Biochemist: The antibody Fv in front of us faces a patch that mixes long basic side chains and an acid with small greasy spots. Charge needs an opposite partner, grease needs cover, and one side chain can rarely give both. The target is a peptidase A2 domain-containing protein from Alphaproteobacteria, and these are the sequences, each chain numbered sequentially.

Target: MRALTVLFAIVLSGCASQVLNSYVGKPVTEAMLDYGAPSNVIDLEDGRRAYQWTIHDTGTVAVPTTSTATVYGAGGTATAFGQSTSYVPYSETCVYTLTASQQGKAWIVDGFRKPRLACE

Starting Fv, heavy then light chain: VH: QVQLLQGGAGLLKPSETLSLTCAVYGGSYKMDRLSWIRQPPGKGLEWIGEIDGSRNTNYNPSLESRISISVDTSKNQVFLRVRFVTAADTAVYFCSGDFLSLITGPTEEIWGQGTMVTVSS VL: DIVMTQSPLSLPVTPGEPASISCRSSQSLVNSKGLNMLVWYLQKPGQAPHLLIYLASERASGVPGRFSGSGSGTDFTLKISRVEVEDVGVYYCMQELQYPYTFGQGTKLEIK

Folding the sequences together gives this model.
């Protein structure tokens, strides 16, 4: 069960760095076909190029909230416990970067930048 | 979509200067490079030269002393000049560019329609 | 200059049948990154050339899947798995390894 759980977790996690790394050695057009036009394209000083995709991820996270109340009665006090769900908003801007070098008519991916942990 | 439209004079006398334009139309784009290729009537293709996005030029050595390629970014035009033409310069001249669309993504190679240039003998 | 030699120079075909065009370079087209710097173009009658294949084997955007490129070093092949009437024209290989870039003589594909 542990070995299967570890393999299953690795497959399900789908790390963004693993996806970015999978394009190394491929034309950058493969990433464009998969994810659309880059949000930004930057010429680097060494003659390479950076291609960036910006994703704005917003939503809510369910957070368990525990409440307590004091209940007064003839024999003294007691504590009552309640549980509810709070929804906390989050907003993340994630930038995914591939670097490439020009080889004839193609730009061939030669690296990536590791995204922020929250964007993995 | 990016398009290339060619212009310039098509009939010349020997020793004149050939001047051709290649205008870039359509969309938001980044030019990787633009090349000039010529084809004498009934014959194959000859690469003449290119200019890249940093304005570096590379010319076919067979023509290098007579040609220049330049760009006017304010007008989105690329120019070819060939000095001291002879009958051997009679050909259809094409411009061809590699463009990244800043809206749709993948780089495309786009060709102009061609300009027939005749140098009288 | 790198000399590019195509064969055959004329290729009559029947629609629906395969076609194969050879391109040979006078020196290796492999660059320092191990890539084959070969390009295939088609020039249809009365038109400008258009890109079919780059890096010897990569299909350009919008090119039908029946076109494929293969080969390495000095020997390259363009294949059409099932020729269609719209495929008629002159096919050119071109090297992009070093200046000046050079073309093969062309292969005229026509319906017999």
């Amino acid at each position: 069960m542990r070995a299967l759980t570890v393999l299953f977790a690795i497959v399900l996690s789908g790390c963004a760095s693993q996806v970015l790394n999978s394009y190394v050695g491929k034309p950058v057009t493969e990433a464009m076909l998969d994810y659309g036009a880059p949000s930004n394209v930057i010429d680097l000083e060494d003659g390479r190029r950076a291609y960036q995709w910006t994703i704005h991820d917003t939503g809510t996270v369910a957070v368990p909230t525990t409440s307590t109340a004091t209940v007064y009665g003839a024999g003294g006090t007691a504590t009552a416990f309640g549980q509810s769900t709070s929804y906390v908003p989050y907003s993340e801007t994630c930038v995914y970067t591939l670097t490439a070098s020009q080889q004839g008519k193609a730009w061939i991916v030669d690296g990536f930048r590791k995204p922020r942990l929250a964007c993995e | 979509q990016v398009q290339l439209l060619q212009g310039g004079a098509g009939l010349l006398k020997p020793s004149e200067t050939l001047s051709l334009t290649c205008a870039v139309y359509g969309g938001s784009y980044k030019m990787d490079r633009l090349s000039w290729i010529r084809q004498p009537p009934g014959k194959g293709l000859e690469w003449i030269g290119e200019i890249d996005g940093s304005r570096n030029t590379n010319y076919n050595p067979s023509l290098e002393s007579r040609i220049s390629i330049s760009v006017d970014t304010s007008k989105n035009q690329v120019f070819l000049r060939v000095r001291f033409v002879t009958a051997a310069d009679t050909a259809v001249y094409f411009c061809s560019g590699d463009f990244l669309s800043l809206i749709t993504g993948p780089t495309e190679e786009i060709w102009g329609q061609g300009t027939m240039v005749t140098v009288s003998s | 200059d790198i000399v590019m030699t195509q064969s055959p120079l004329s290729l009559p075909v029947t629609p629906g049948e395969p076609a194969s065009i050879s391109c040979r370079s006078s020196q290796s087209l492999v660059n320092s990154k191990g890539l084959n710097m070969l390009v295939w173009y088609l020039q249809k009658p009365g038109q400008a050339p258009h890109l079919l294949i780059y890096l010897a084997s990569e299909r350009a955007s919008g090119v039908p899947g029946r076109f494929s490129g293969s080969g390495s070093g000095t020997d390259f092949t363009l294949k059409i798995s099932r020729v269609e009437v719209e495929d008629v024209g002159v096919y050119y290989c071109m090297q992009e390894l070093q200046y000046p870039y050079t073309f093969g003589q062309g292969t005229k594909l026509e319906i017999k």

Structural biologist: Every structure and every verdict here is computed; nothing has been measured at the bench. In the starting model, H:Lys30 pairs with target Asp43, H:Asp32 with target Arg49, and H:Glu109 and L:Glu96 with target Lys105. H:Leu100 covers target Met32 and Val41, while the light chain surrounds target Gln103, Lys105 and Ala106. This is our first reference.

Biochemist: The first candidate carries the mutation L:Leu55 to Tyr, in CDR-L2. The leucine makes only light contact with target Gln103, Ala106 and Ile108. What does an aromatic ring do there?

Structural biologist: The predicted effect is strongly negative, so the reference stands. The model no longer settles on a trustworthy binding arrangement, so there are no new contacts to read. Tyrosine is larger and more polar than leucine, and probably suits this small greasy edge less well.

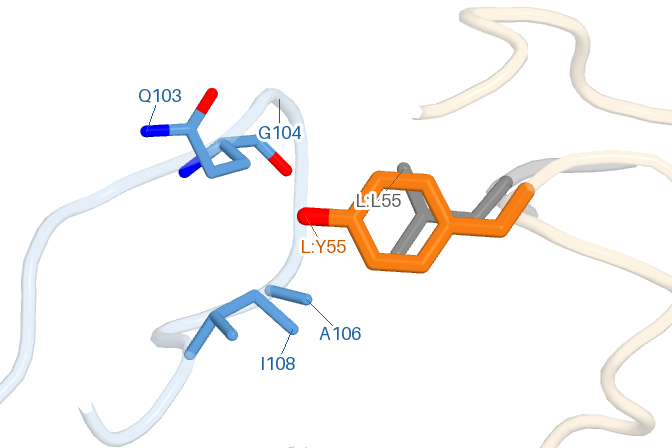
L:Leu55 to Tyr, with the old side chain gray, the new one orange and target Gln103, Gly104, Ala106 and Ile108 blue; the variant is laid onto the earlier design's pose. In every panel, a dashed line is a polar contact in that particular model; the text goes by what most predictions agree on, which may be fewer bonds.

Biochemist: Next is L:Tyr54 to Arg, at a framework position beside CDR-L2. The tyrosine rests against target Lys105 and Ala106.

Structural biologist: Here the predicted effect is strongly negative, and the reference is unchanged. Again the binding arrangement is lost. The likely reason is charge: arginine puts a second positive group beside target Lys105 and gives up the aromatic ring.

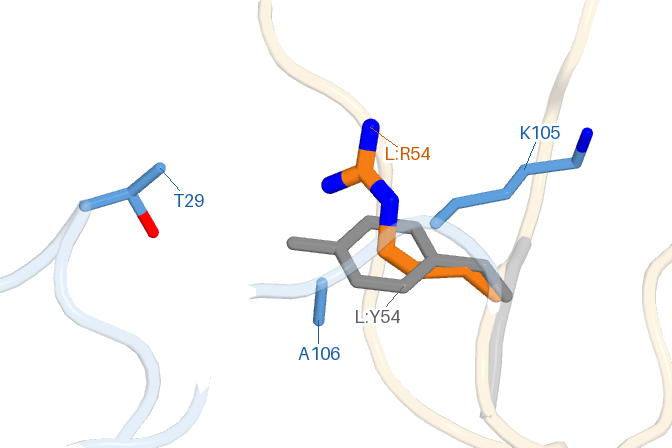
L:Tyr54 to Arg near target Thr29, Lys105 and Ala106, with the variant laid onto the earlier design's pose.

Biochemist: Then L:Val39 to Pro, in CDR-L1. The valine lies against target Lys105. Does proline, also nonpolar, do the same job?

Structural biologist: The predicted effect is negative, clearly but less severely, so we keep the reference. Proline still touches target Lys105, so lost contact isn't the explanation. Its rigid ring may disturb the loop, though that is only an inference.

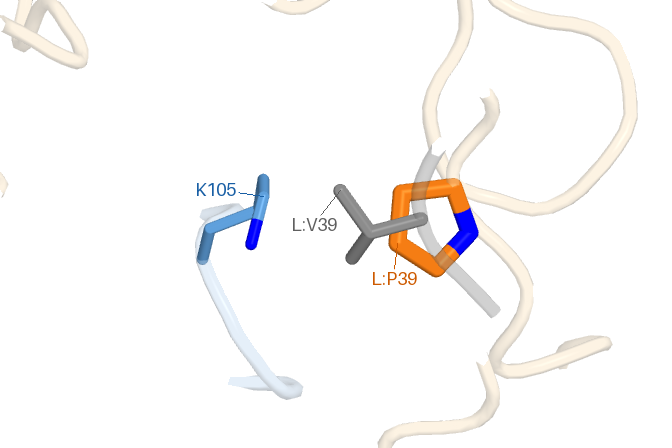
L:Val39 to Pro beside target Lys105.

Biochemist: Now CDR-L3, with L:Glu96 to Tyr. The glutamate lies along target Lys105 and forms a salt bridge with it.

Structural biologist: A strongly negative effect is predicted, and the reference remains. No reliable arrangement survives. Tyrosine brings bulk and has no negative charge to offer the lysine; either could be to blame.

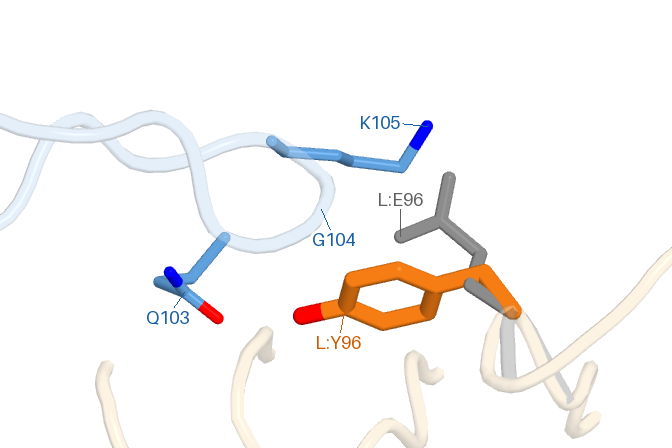
L:Glu96 to Tyr near target Gln103, Gly104 and Lys105, with the variant laid onto the earlier design's pose.

Biochemist: The same glutamate is replaced again, this time L:Glu96 to Trp. The contact at stake is still the salt bridge to target Lys105. Does a larger aromatic surface compensate?

Structural biologist: It doesn't: the predicted effect is strongly negative, and the reference holds. The arrangement is lost here too. Tryptophan shares tyrosine's bulk and missing negative charge, so the same inference fits both.

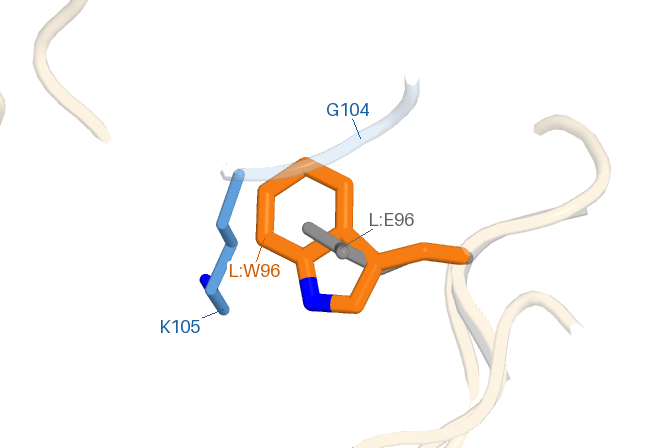
L:Glu96 to Trp near target Gly104 and Lys105, with the variant laid onto the earlier design's pose.

Biochemist: Back to CDR-L1 for L:Val39 to Ile, one carbon more on the residue that lies against target Lys105.

Structural biologist: The predicted effect is neutral, so the reference is kept. Isoleucine maintains the contact with target Lys105. Elsewhere, H:Asp98 gains a salt bridge to that lysine, while L:Tyr41 loses its hydrogen bond to it, L:Glu96 no longer lies along it, and H:Lys30 moves off target Arg49. These shifts may offset one another.

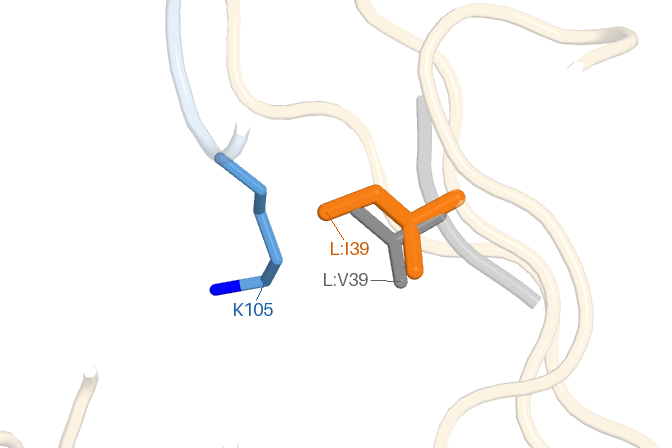
L:Val39 to Ile beside target Lys105.

Biochemist: In CDR-H1, the candidate has H:Arg33 to Tyr. The arginine sits near target Lys105, positive beside positive. Does removing that clash of charges help?

Structural biologist: The predicted effect is negative, though not among the most severe, and the reference stays. Tyrosine leaves no dependable arrangement to inspect. Relief from like charge evidently isn't enough, and the contacts don't show what the arginine contributes.

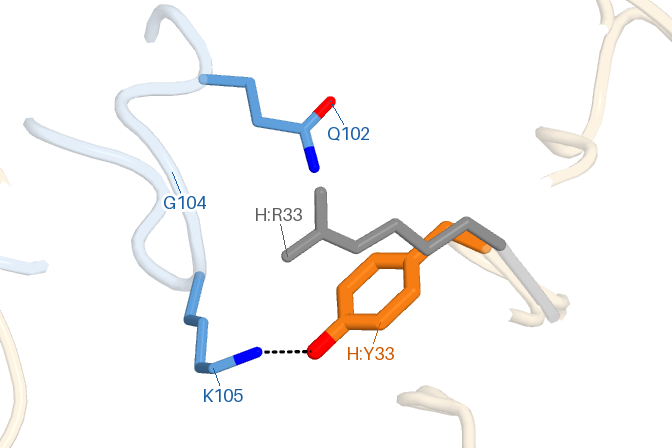
H:Arg33 to Tyr near target Gln102, Gly104 and Lys105.

Biochemist: CDR-L3 once more: L:Glu96 to Asp. The charge remains but the side chain is shorter, and the glutamate's salt bridge to target Lys105 is at stake.

Structural biologist: This time the predicted effect is positive, and the candidate becomes the new reference. Aspartate makes only light contact with target Gly104 and Lys105, and the salt bridge is no longer seen. So the contacts don't explain the gain. A small acid may simply sit more easily here than a longer one.

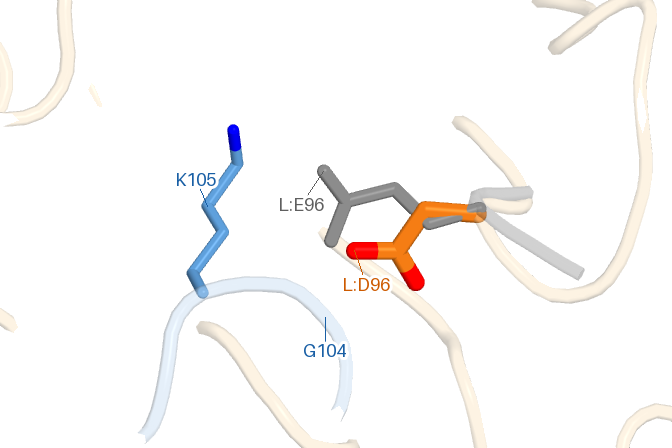
L:Glu96 to Asp near target Gly104 and Lys105.

Biochemist: With L:Asp96 now in the reference, L:Leu55 to Tyr is tried again. The leucine still only grazes target Gln103, Ala106 and Ile108. Does the new background change the answer?

Structural biologist: No, the predicted effect is again strongly negative, and the reference with L:Asp96 stands. The arrangement fails as before. Size and polarity remain the plausible objections to tyrosine.

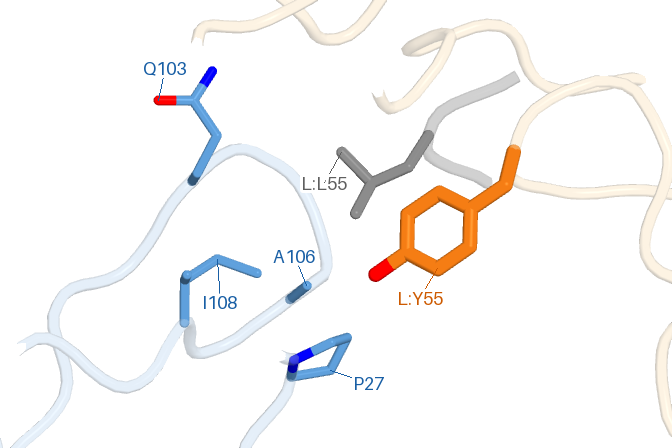
L:Leu55 to Tyr in the L:Asp96 background, near target Pro27, Gln103, Ala106 and Ile108.

Biochemist: Over to CDR-H3, with H:Pro106 to Lys. In the reference, the proline lightly touches target Thr29, Met32 and Leu33. That looks like a greasy neighborhood for a charge.

Structural biologist: The predicted effect is strongly positive, and this candidate becomes the reference. H:Lys106 now lies against target Met32, and H:Leu100 reaches target Arg49. L:Leu51 loses its contact with target Lys105, and L:Glu58 is no longer close to target Glu30, a like charge. Lysine's long carbon chain can probably cover the methionine while its charged end stays in water.

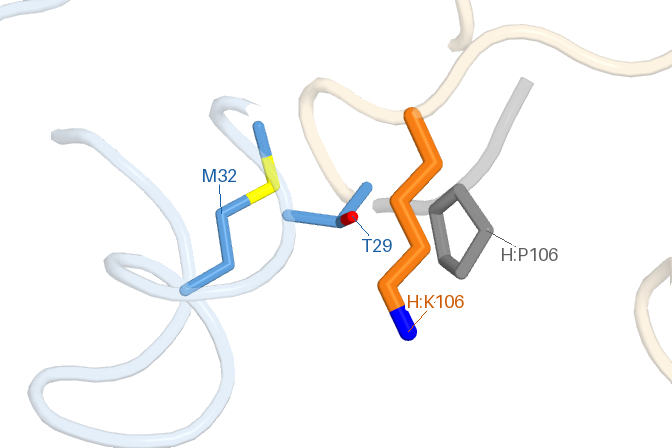
H:Pro106 to Lys near target Thr29 and Met32, with the old binder laid onto the new pose.

Biochemist: The reference now has L:Asp96 and H:Lys106. The next mutation is H:Glu109 to Asp, also in CDR-H3, where the glutamate forms a salt bridge with target Lys105.

Structural biologist: The predicted effect is neutral, so the reference is retained. Aspartate keeps the salt bridge, and H:Asp98 adds another to the same lysine. Against that, L:Val39 loses its contact there and L:Glu58 is again close to target Glu30. Keeping the negative charge seems to matter more than the side chain's exact length.

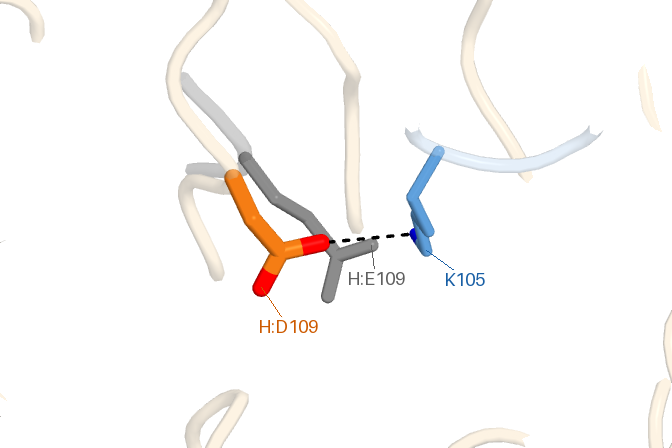
H:Glu109 to Asp beside target Lys105.

Biochemist: H:Leu100 to Gln follows. The leucine lies against target Val41 and Arg49, and glutamine is similar in size but polar.

Structural biologist: The predicted effect is strongly negative, and the reference survives. Glutamine touches the same two residues, so it is the quality of the contact that differs, not the list. A polar amide is likely a poorer partner for greasy target Val41.

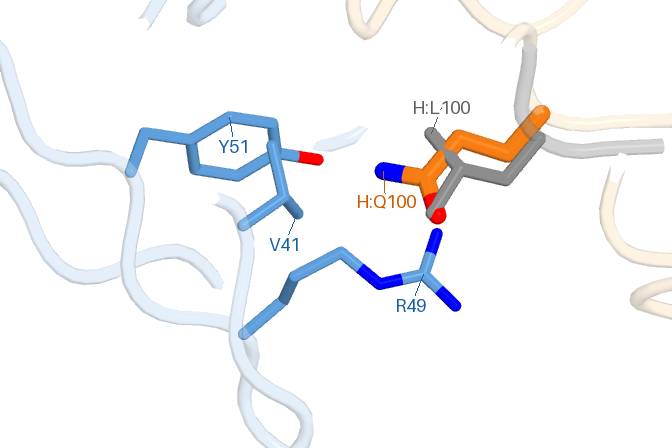
H:Leu100 to Gln near target Val41, Arg49 and Tyr51.

Biochemist: Right beside it, H:Ser101 to Asp adds a negative charge. The serine has no steady contact with the target.

Structural biologist: A neutral effect is predicted, and the reference doesn't change. Aspartate finds no steady partner either, which fits a position facing away from the interface's main contacts.

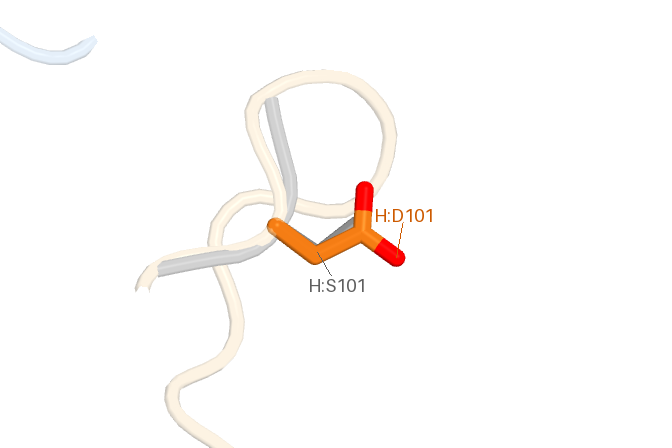
H:Ser101 to Asp, with no target residue close enough to be drawn.

Biochemist: In CDR-L1, the mutation is L:Lys33 to Leu. The lysine barely reaches target Gln103.

Structural biologist: The predicted effect is neutral, so the reference carries on. Leucine does lie more fully against target Gln103. That residue is polar, so extra greasy contact with it may bring little.

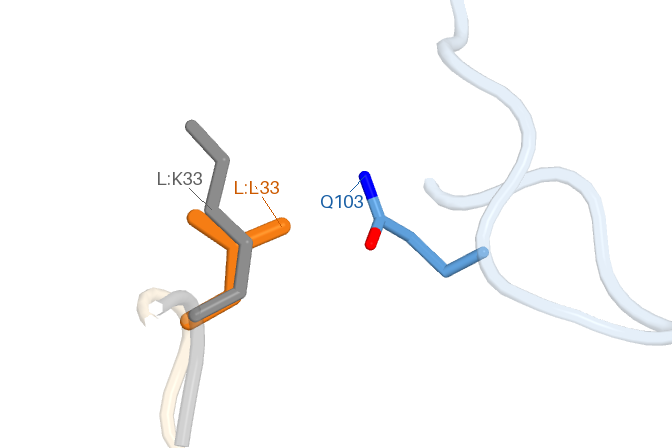
L:Lys33 to Leu beside target Gln103.

Biochemist: Finally, L:Asp96 to Tyr. The aspartate has only light contact with target Gly104 and Lys105, so there is less visible contact to lose than there was with glutamate.

Structural biologist: Even so, the predicted effect is strongly negative, and the reference is kept. The binding arrangement is lost once more. Bulk and the missing negative charge remain the likely causes, and the two can't be separated.

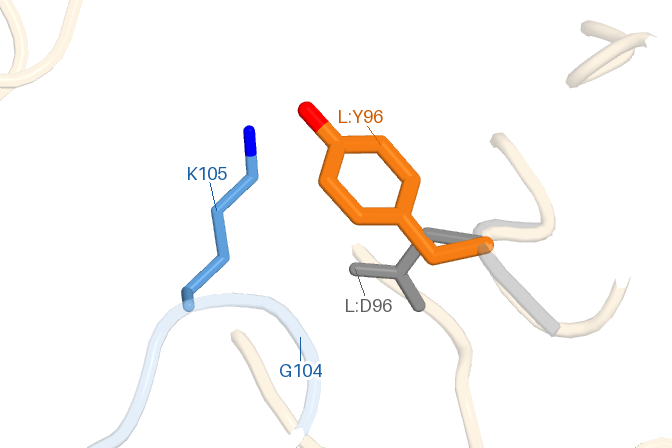
L:Asp96 to Tyr near target Gly104 and Lys105, with the variant laid onto the earlier design's pose.

Biochemist: Which design comes out best overall?

Structural biologist: The one with two mutations, L:Glu96 to Asp and H:Pro106 to Lys. Its predicted effect relative to the start is strongly positive.

Final Fv, heavy then light chain: VH: QVQLLQGGAGLLKPSETLSLTCAVYGGSYKMDRLSWIRQPPGKGLEWIGEIDGSRNTNYNPSLESRISISVDTSKNQVFLRVRFVTAADTAVYFCSGDFLSLITGKTEEIWGQGTMVTVSS VL: DIVMTQSPLSLPVTPGEPASISCRSSQSLVNSKGLNMLVWYLQKPGQAPHLLIYLASERASGVPGRFSGSGSGTDFTLKISRVEVEDVGVYYCMQDLQYPYTFGQGTKLEIK

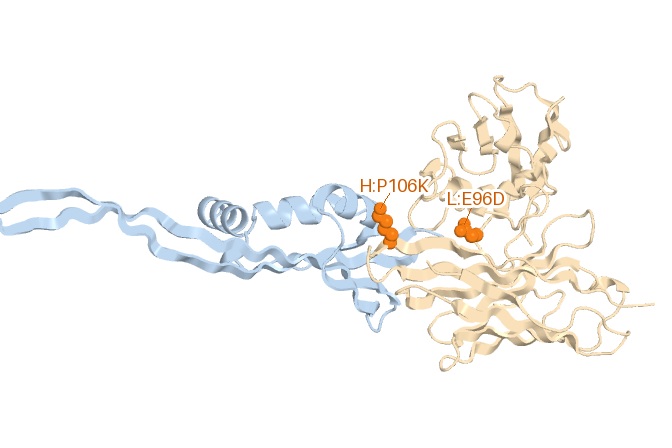
The whole final complex, with the target pale blue, the binder pale orange and the side chains that differ from the start as orange spheres.

Biochemist: So what does this target want from a binder?

Structural biologist: Around target Lys105, the predictions favor negative charge. Either acid serves at H:109, while L:96 favors a short aspartate over glutamate and rejects tyrosine and tryptophan. Beside that lysine, L:Tyr54 is better kept than turned into arginine, and L:39 accepts valine or isoleucine but not proline.

On the greasier side, H:100 favors leucine over glutamine against target Val41, and H:106 favors a long lysine over proline against target Met32. L:55 favors leucine over tyrosine in both backgrounds tried.

Biochemist: And the charges in CDR-H1?

Structural biologist: H:Lys30 with target Asp43 and H:Asp32 with target Arg49 are well-matched pairs in the final model, but neither is tested by mutation. H:Arg33 is favored over tyrosine for reasons the contacts don't reveal. H:101 and L:33 tolerate the changes tried, so they offer little leverage. What to avoid, then, is bulky aromatics at L:55 and L:96, added positive charge at L:54, and a polar swap at H:100.